# Designing a minibinder against HPr

The target is the phosphocarrier protein HPr from Clostridia.

Target sequence: MKNLEIELTNETGLHARPASLFIREASKYTSDIVVVKDGTEYNGKSIMGILSMGATKGDKLNIKIDGSDEEEAYEGLKNLFENEIK

Starting binder sequence: MSREEFLERLREQLEEFAEYVEDLPRARFLRRLAVRVMEIIEEMPEGELEEMYERSEGLATPAERFDAMYEVLVEQGYFEAFVRALEEAERE

A model of the two together, with the target as the first chain:
């Protein structure tokens, strides 16, 4: 299991384009991906889950990644947040 | 089924989705999103609608069916259209 800790710094957080980018990236992997915001768990591969979570600028997320390709998923999601979601 | 029959079934799924989200946070946004997604679907060729229907119809909940619709939209090249739908649905 890997844990990726992220604080959202971009203006829109995980709404609109960032949400779709996140789901597209997460869906590349077979690992389970769970996003934790304020103690509540959301399915990281569900566009409905991410949109319902409503994460905004300044929110802190813990992304729990567990599976056979968890290292690849961790690096992919980390890169997404560092380079593509702004 | 014909293109129009696939479209009718998917429209029914989106109507169920709109009712389903009525009690969720951001219900107004999600209902508007459903309308915008329907607009995208109305322009899709039969083969894409058939795939979307087949992947969504067997799922138990409106949320799961909507997730499947999104997956097909992305796979068939409608990512930017969906992002636009999200942006429009977020506006007042």
């Amino acid at each position: 299991m890997k844990n990726l800790e992220i604080e959202l710094t971009n203006e829109t957080g995980l709404h609109a384009r960032p949400a779709s980018l996140f789901i597209r990236e997460a869906s590349k992997y077979t690992s389970d991906i769970v996003v934790v915001k304020d103690g509540t768990e959301y399915n990281g591969k569900s566009i409905m889950g991410i949109l319902s979570m409503g994460a905004t600028k300044g929110d802190k997320l813990n992304i729990k990644i567990d599976g056979s390709d968890e290292e690849e998923a961790y690096e992919g999601l980390k890169n997404l947040f560092e380079n593509e979601i702004k | 089924m014909s293109r129009e029959e696939f479209l009718e079934r998917l429209r029914e799924q989106l109507e169920e989705f709109a009712e389903y989200v009525e009690d969720l946070p951001r219900a107004r946004f999600l209902r508007r999103l459903a309308v915008r997604v329907m607009e995208i679907i109305e322009e899709m060729p039969e083969g894409e609608l058939e795939e979307m229907y087949e992947r969504s119809e067997g799922l138990a909940t409106p949320a799961e069916r909507f997730d499947a619709m999104y997956e097909v939209l992305v796979e068939q090249g409608y990512f930017e259209a969906f992002v636009r739908a999200l942006e429009e649905a977020e506006r007042e």

Every structure and every effect on binding described here is computed, not measured.

## Design 1: tyrosine in place of Phe66, glutamate in place of Asp67

Problem: How do these two swaps in the binder's helix 4 compare with the start?

Solution: Predicted affinity falls, and the starting sequence remains the working design. Position 66 still lies against target Ile47, and position 67 still hydrogen-bonds to target Ser46 and the backbone of Ile47 and Met48. These preserved contacts do not explain the loss.

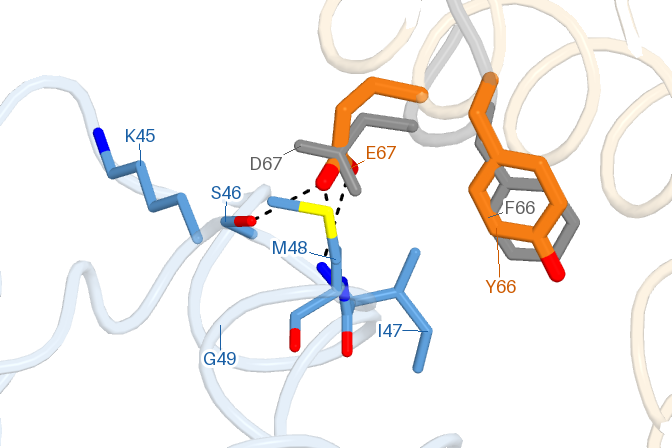
Tyrosine in place of Phe66 and glutamate in place of Asp67 near target Ser46, Ile47 and Met48, with old side chains gray, new ones orange and target residues blue. Dashes in these pictures mark polar contacts in a single prediction; the description keeps to bonds found in a majority of the models.

## Design 2: tryptophan in place of Tyr70

Problem: What does a larger ring in helix 4 do?

Solution: Predicted affinity is about the same, so the working design stands. Tryptophan keeps tyrosine's contacts with target Ile23 and Ile47 and reaches Arg24, but loses the hydrogen bond to the backbone of target Ser20. The changes may offset each other.

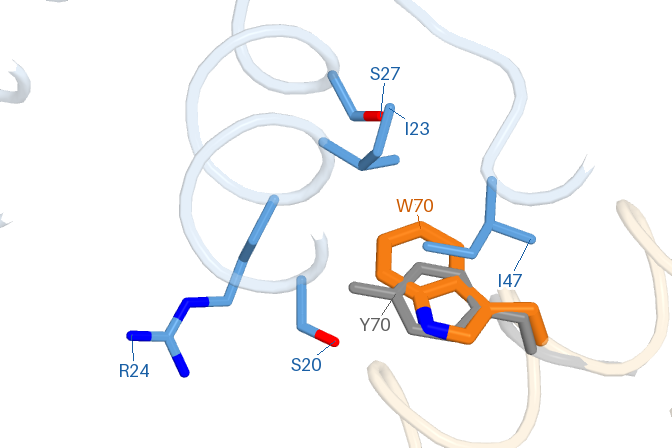
Tryptophan in place of Tyr70, beside target Ser20, Ile23, Arg24 and Ile47.

## Design 3: alanine in place of Leu86

Problem: What follows from shrinking this helix 5 side chain?

Solution: Predicted affinity rises sharply, and this becomes the working design. Leucine touched target Ala16 and Leu51, while alanine touches only Ala16. Binder Phe82 now reaches Leu51, and binder Arg26 settles against target Ser52 and Gly54, although Arg26 and binder Glu90 lose hydrogen bonds to target His15. Leucine may have been crowding the interface.

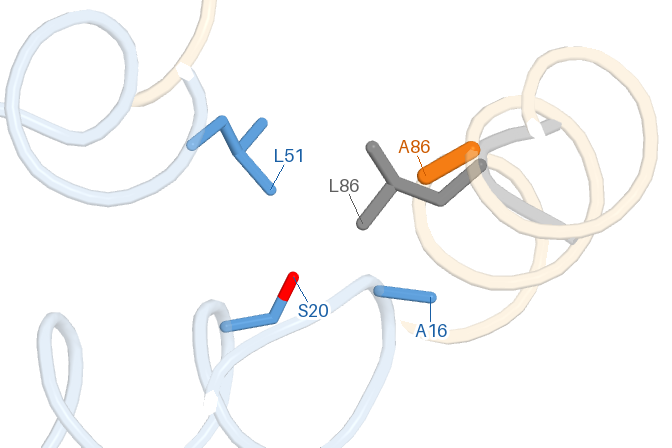
Alanine in place of Leu86, near target Ala16 and Leu51.

## Design 4: tryptophan in place of Phe29, glutamine in place of Glu87

Problem: How does this pair, in helices 2 and 5, fare?

Solution: It is predicted to destabilize the complex greatly and is dropped. Phenylalanine rested on target Leu51, whereas tryptophan only grazes target His15, and binder Arg26 leaves target Ser52. Position 87 keeps its contact with target Ala16. Excess bulk at 29 or the lost charge at 87 could be responsible.

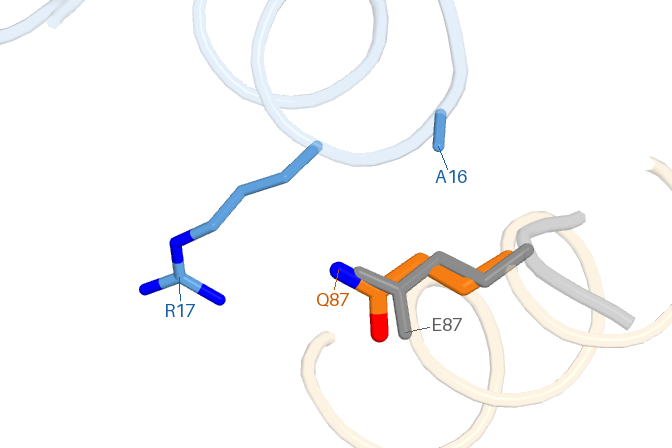
Glutamine in place of Glu87, near target Ala16 and Arg17.

## Design 5: isoleucine in place of Leu33, glutamine in place of Glu80

Problem: Do these similar-sized replacements in helices 2 and 5 matter?

Solution: Predicted affinity is much lower, so neither is kept. Neutral glutamine cannot preserve Glu80's salt bridge with target Arg17, a plausible cause. However, position 33 also loses its faint contact with target Leu51.

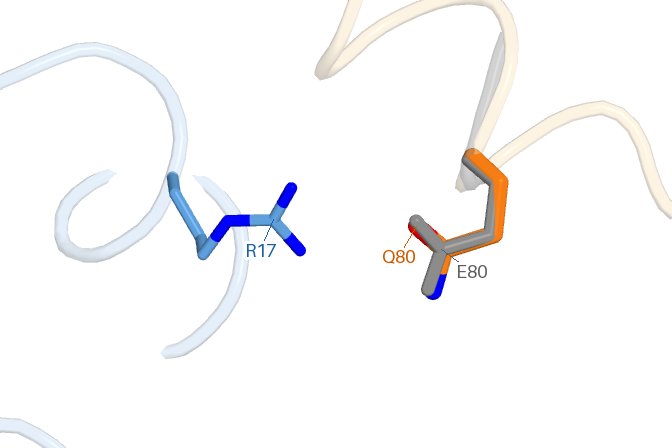
Glutamine in place of Glu80, near target Arg17.

## Design 6: isoleucine in place of Phe79, tyrosine in place of Glu80, lysine in place of Glu90

Problem: What happens when these helix 5 positions change together?

Solution: Predicted affinity falls, and the working design is unchanged. Phe79 covered target Ser20, Leu21 and Arg24, but isoleucine merely brushes Ser20. Tyr80 forfeits the salt bridge to target Arg17, while Lys90 stays against target His15. Lost packing and lost charge pairing may both contribute.

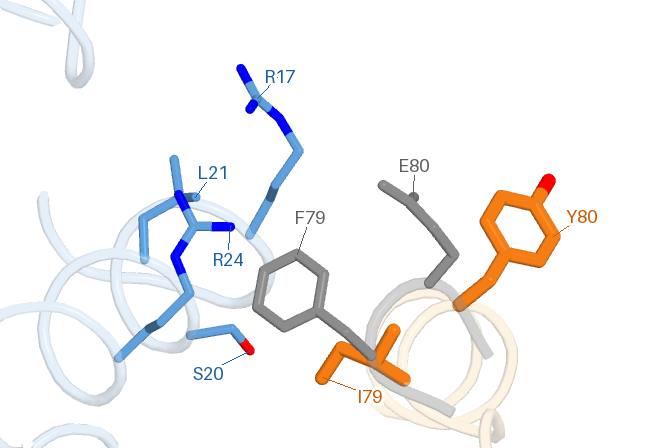
Isoleucine in place of Phe79 and tyrosine in place of Glu80, near target Arg17, Ser20, Leu21 and Arg24.

## Design 7: alanine in place of Pro25, alanine in place of Phe66, glutamine in place of Glu80

Problem: What do these swaps in a loop and helices 4 and 5 do?

Solution: They are predicted to destabilize the complex severely and are discarded. Position 25 loses a light touch on target Ser52, and position 66 trades target Ile47 for Met48. The salt bridge from position 80 to target Arg17 disappears, and a new one from binder Glu87 apparently cannot make up for the combined losses.

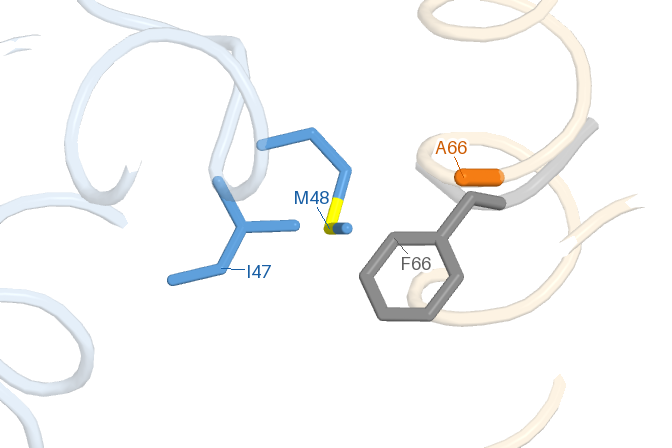
Alanine in place of Phe66, near target Ile47 and Met48.

## Design 8: leucine in place of Tyr20, methionine in place of Asp67, threonine in place of Phe79

Problem: How does affinity respond to these swaps in helices 1, 4 and 5?

Solution: Predicted affinity falls steeply, leaving the working design as it was. Methionine touches target Ser46 and Ile47 but makes none of aspartate's hydrogen bonds. Threonine retains only a trace of Phe79's packing, at target Ser20, and position 20 skims target Met48 as before. Positions 67 and 79 are the likelier causes.

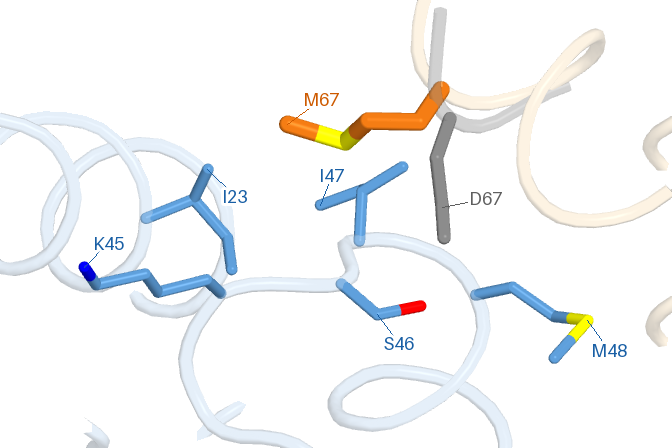
Methionine in place of Asp67, near target Ser46, Ile47 and Met48.

## Design 9: phenylalanine in place of Gln13

Problem: What does an aromatic ring at this helix 1 position do?

Solution: Predicted affinity is essentially unchanged, and the swap is not kept. Neither side chain makes lasting contact with the target, which probably explains the indifference.

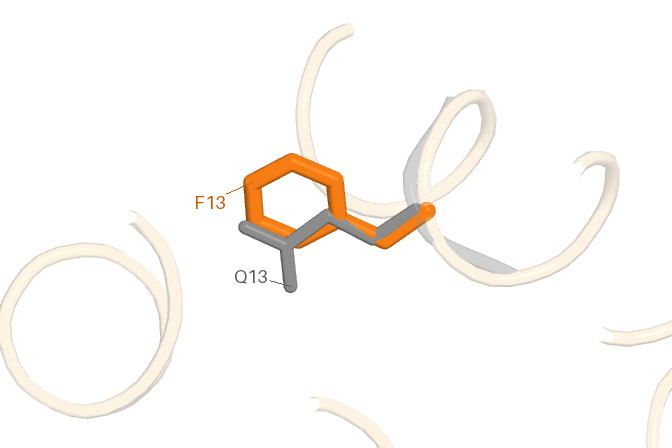
Phenylalanine in place of Gln13, with no target residue close enough to draw.

## Design 10: arginine in place of Leu24, glycine in place of Glu43, phenylalanine in place of Tyr70

Problem: How do these swaps in a loop and helices 2 and 4 fare?

Solution: Predicted affinity is higher, and all three enter the working design. Phe70 gives up tyrosine's hydrogen bond but nestles against target Ser20, Ile23 and Ile47. Binder Val74 gains contact with target Arg24, and binder Glu90 again hydrogen-bonds to target His15. Binder position 24 still only grazes target Met48, and 43 stays off the interface. Improved packing may help, but no single swap can be credited.

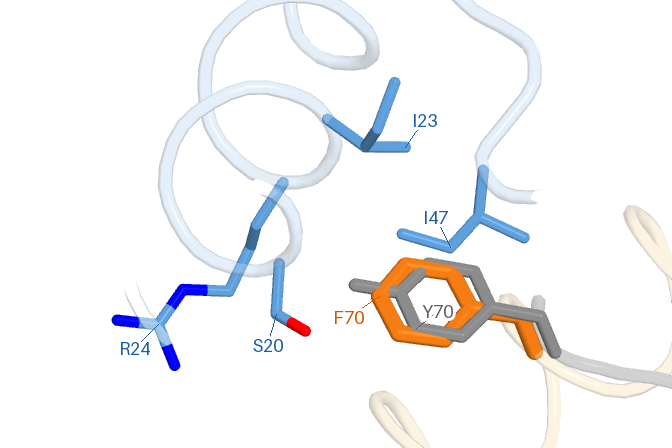
Phenylalanine in place of Tyr70, beside target Ser20, Ile23 and Ile47.

## Design 11: leucine in place of Asp67

Problem: What does a hydrophobic side chain do at this helix 4 position?

Solution: This swap alone is predicted to destabilize the complex greatly, and it is dropped. Leucine touches target Lys45 but loses the hydrogen bonds to Ser46 and the backbone of Ile47 and Met48. Those backbone groups, at the start of a target helix, probably need an acceptor such as aspartate's carboxylate.

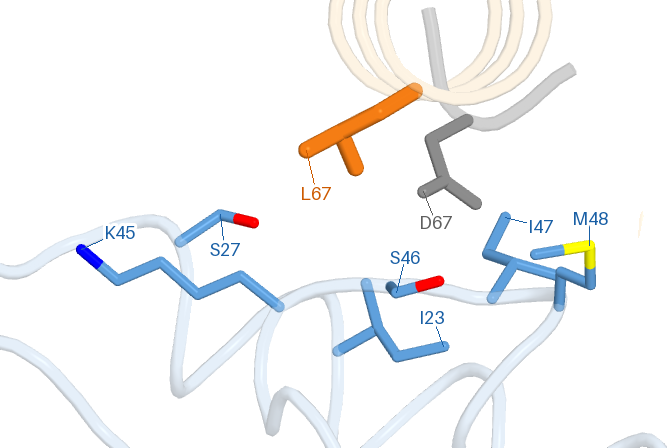
Leucine in place of Asp67, near target Lys45, Ser46, Ile47 and Met48.

## Design 12: arginine in place of Ala68, leucine in place of Glu71

Problem: What is the effect of this pair in helix 4?

Solution: The pair is predicted to stabilize the complex and joins the working design. Neither original residue had a steady target contact. Arg68 still has none, but Leu71 meets target Ser27, and binder Pro25 gains a backbone hydrogen bond to target Ser52. The wider interface may explain the gain, though the swaps are not tested separately.

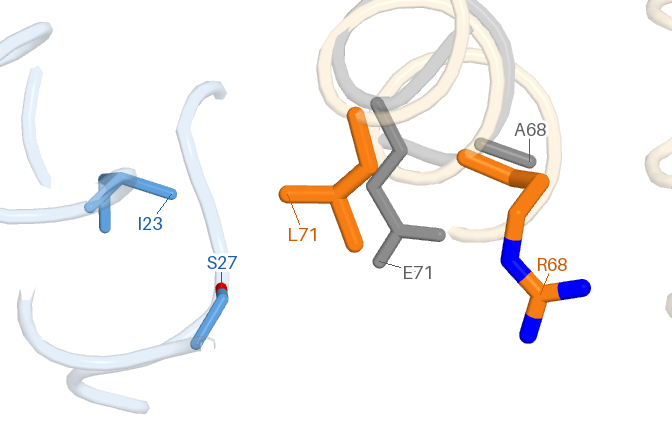
Leucine in place of Glu71 and arginine in place of Ala68, near target Ile23 and Ser27.

## Design 13: valine in place of Phe29

Problem: How does a small branched residue fare here in helix 2?

Solution: Predicted affinity holds about level, and Phe29 stays. Both position 29 and binder Phe82 lose touch with target Leu51. New contacts, from binder Arg26 to target His15 and binder Leu30 to target Met48, may compensate.

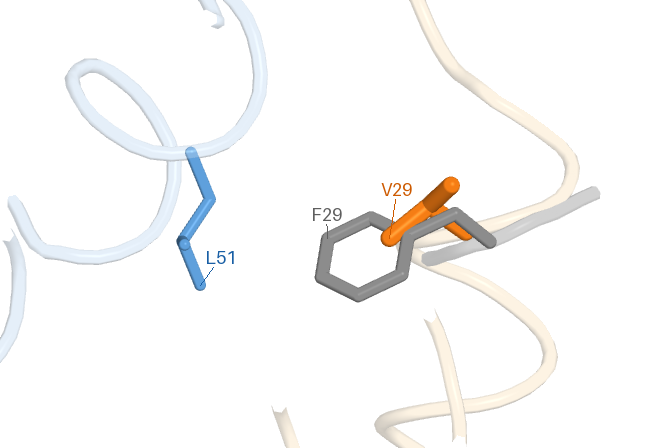
Valine in place of Phe29, near target Leu51.

## Design 14: isoleucine in place of Phe29

Problem: And what about a branched residue one carbon larger?

Solution: Again predicted affinity scarcely moves, and the working design stands. The same contacts with target Leu51 vanish, while binder Leu30 reaches target Met48 and binder Glu90 reaches target Ala16. The ring at 29 appears dispensable.

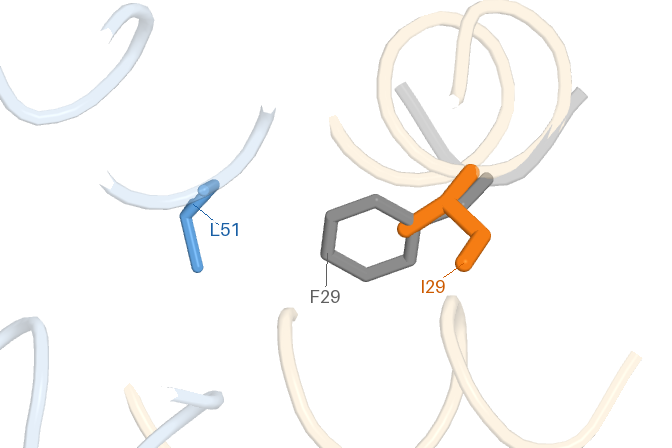
Isoleucine in place of Phe29, near target Leu51.

## Design 15: glutamate in place of Phe70

Problem: What does a negative charge do at this helix 4 site?

Solution: Predicted affinity is lower, so Phe70 is retained. Glutamate keeps contact with target Ile47 but loses Ser20 and Ile23, and binder Pro25's hydrogen bond also goes. This largely nonpolar patch seems to suit a ring better than a carboxylate.

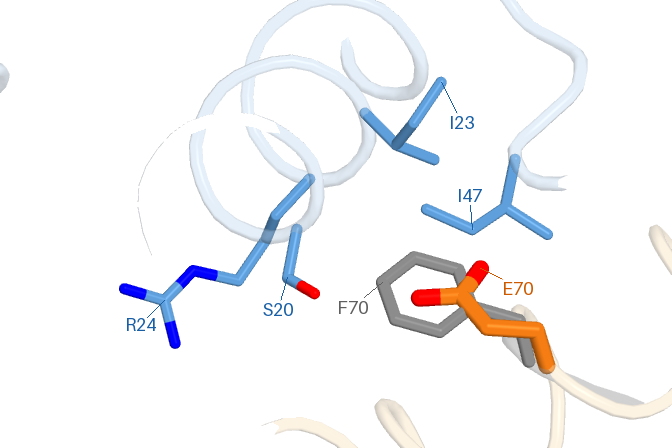
Glutamate in place of Phe70, near target Ser20, Ile23 and Ile47.

## Design 16: aspartate in place of Arg26, serine in place of Glu87

Problem: How do shorter side chains in the loop and helix 5 fare?

Solution: Predicted affinity falls, and both swaps are set aside. Arg26 hydrogen-bonded to the backbone of target Leu51 and lay along Ser52 and Gly54, whereas aspartate only hydrogen-bonds to Ser52. Ser87 has little hold on target Ala16. Reduced reach at either position could account for the loss.

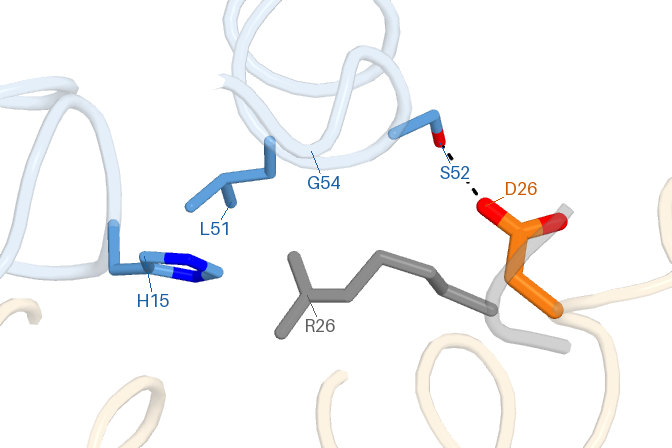
Aspartate in place of Arg26, near target Leu51, Ser52 and Gly54.

## Design 17: tyrosine in place of Phe79

Problem: Does adding a hydroxyl to this helix 5 ring matter?

Solution: The swap is predicted to destabilize the complex and is not kept. Tyrosine still touches target Ser20 and Arg24 but loses Leu21, perhaps because the polar hydroxyl shifts the ring away.

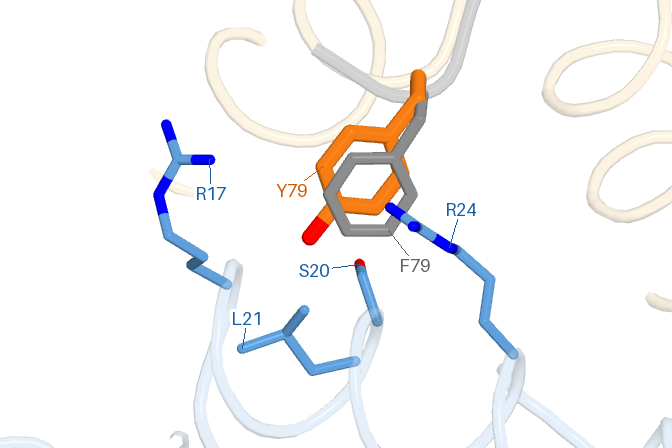
Tyrosine in place of Phe79, beside target Ser20, Leu21 and Arg24.

## The final design

Design 12 is the best overall, with a confidently modelled interface and much higher predicted affinity than the start. It carries Arg24, Gly43, Arg68, Phe70, Leu71 and Ala86.

Final sequence: MSREEFLERLREQLEEFAEYVEDRPRARFLRRLAVRVMEIIEGMPEGELEEMYERSEGLATPAERFDRMFLVLVEQGYFEAFVRAAEEAERE

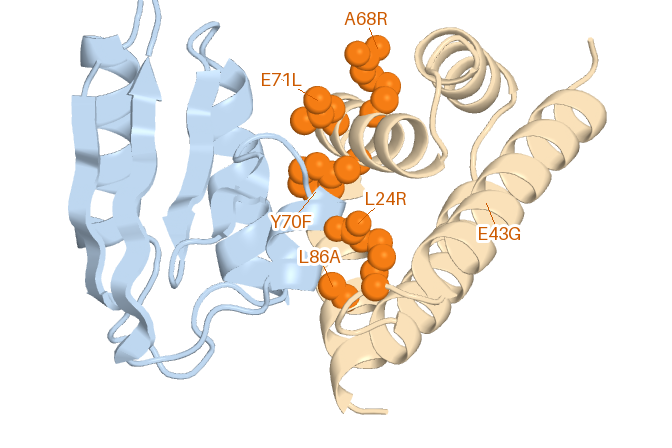
The final complex, with the target pale blue, the binder pale orange and side chains that differ from the start as orange spheres.

## What HPr wants from a binder

The predictions favor aspartate at binder position 67, hydrogen-bonding to target Ser46 and the adjoining backbone. They also favor a small residue at 86 facing target Ala16, an aromatic ring at 70 against target Ile23 and Ile47, and phenylalanine at 79 across target Ser20, Leu21 and Arg24.

Evidence from combined swaps supports binder Glu80 paired with target Arg17, Phe66 on target Ile47, Arg26 along target Leu51 and Ser52, and Leu71 beside target Ser27. Position 29 tolerates valine or isoleucine.

The predictions argue against a hydrophobic residue at 67, leucine's bulk at 86, glutamate at 70 and a ring hydroxyl at 79. Less certainly, they also disfavor tryptophan at 29 and removing the negative charge at 80.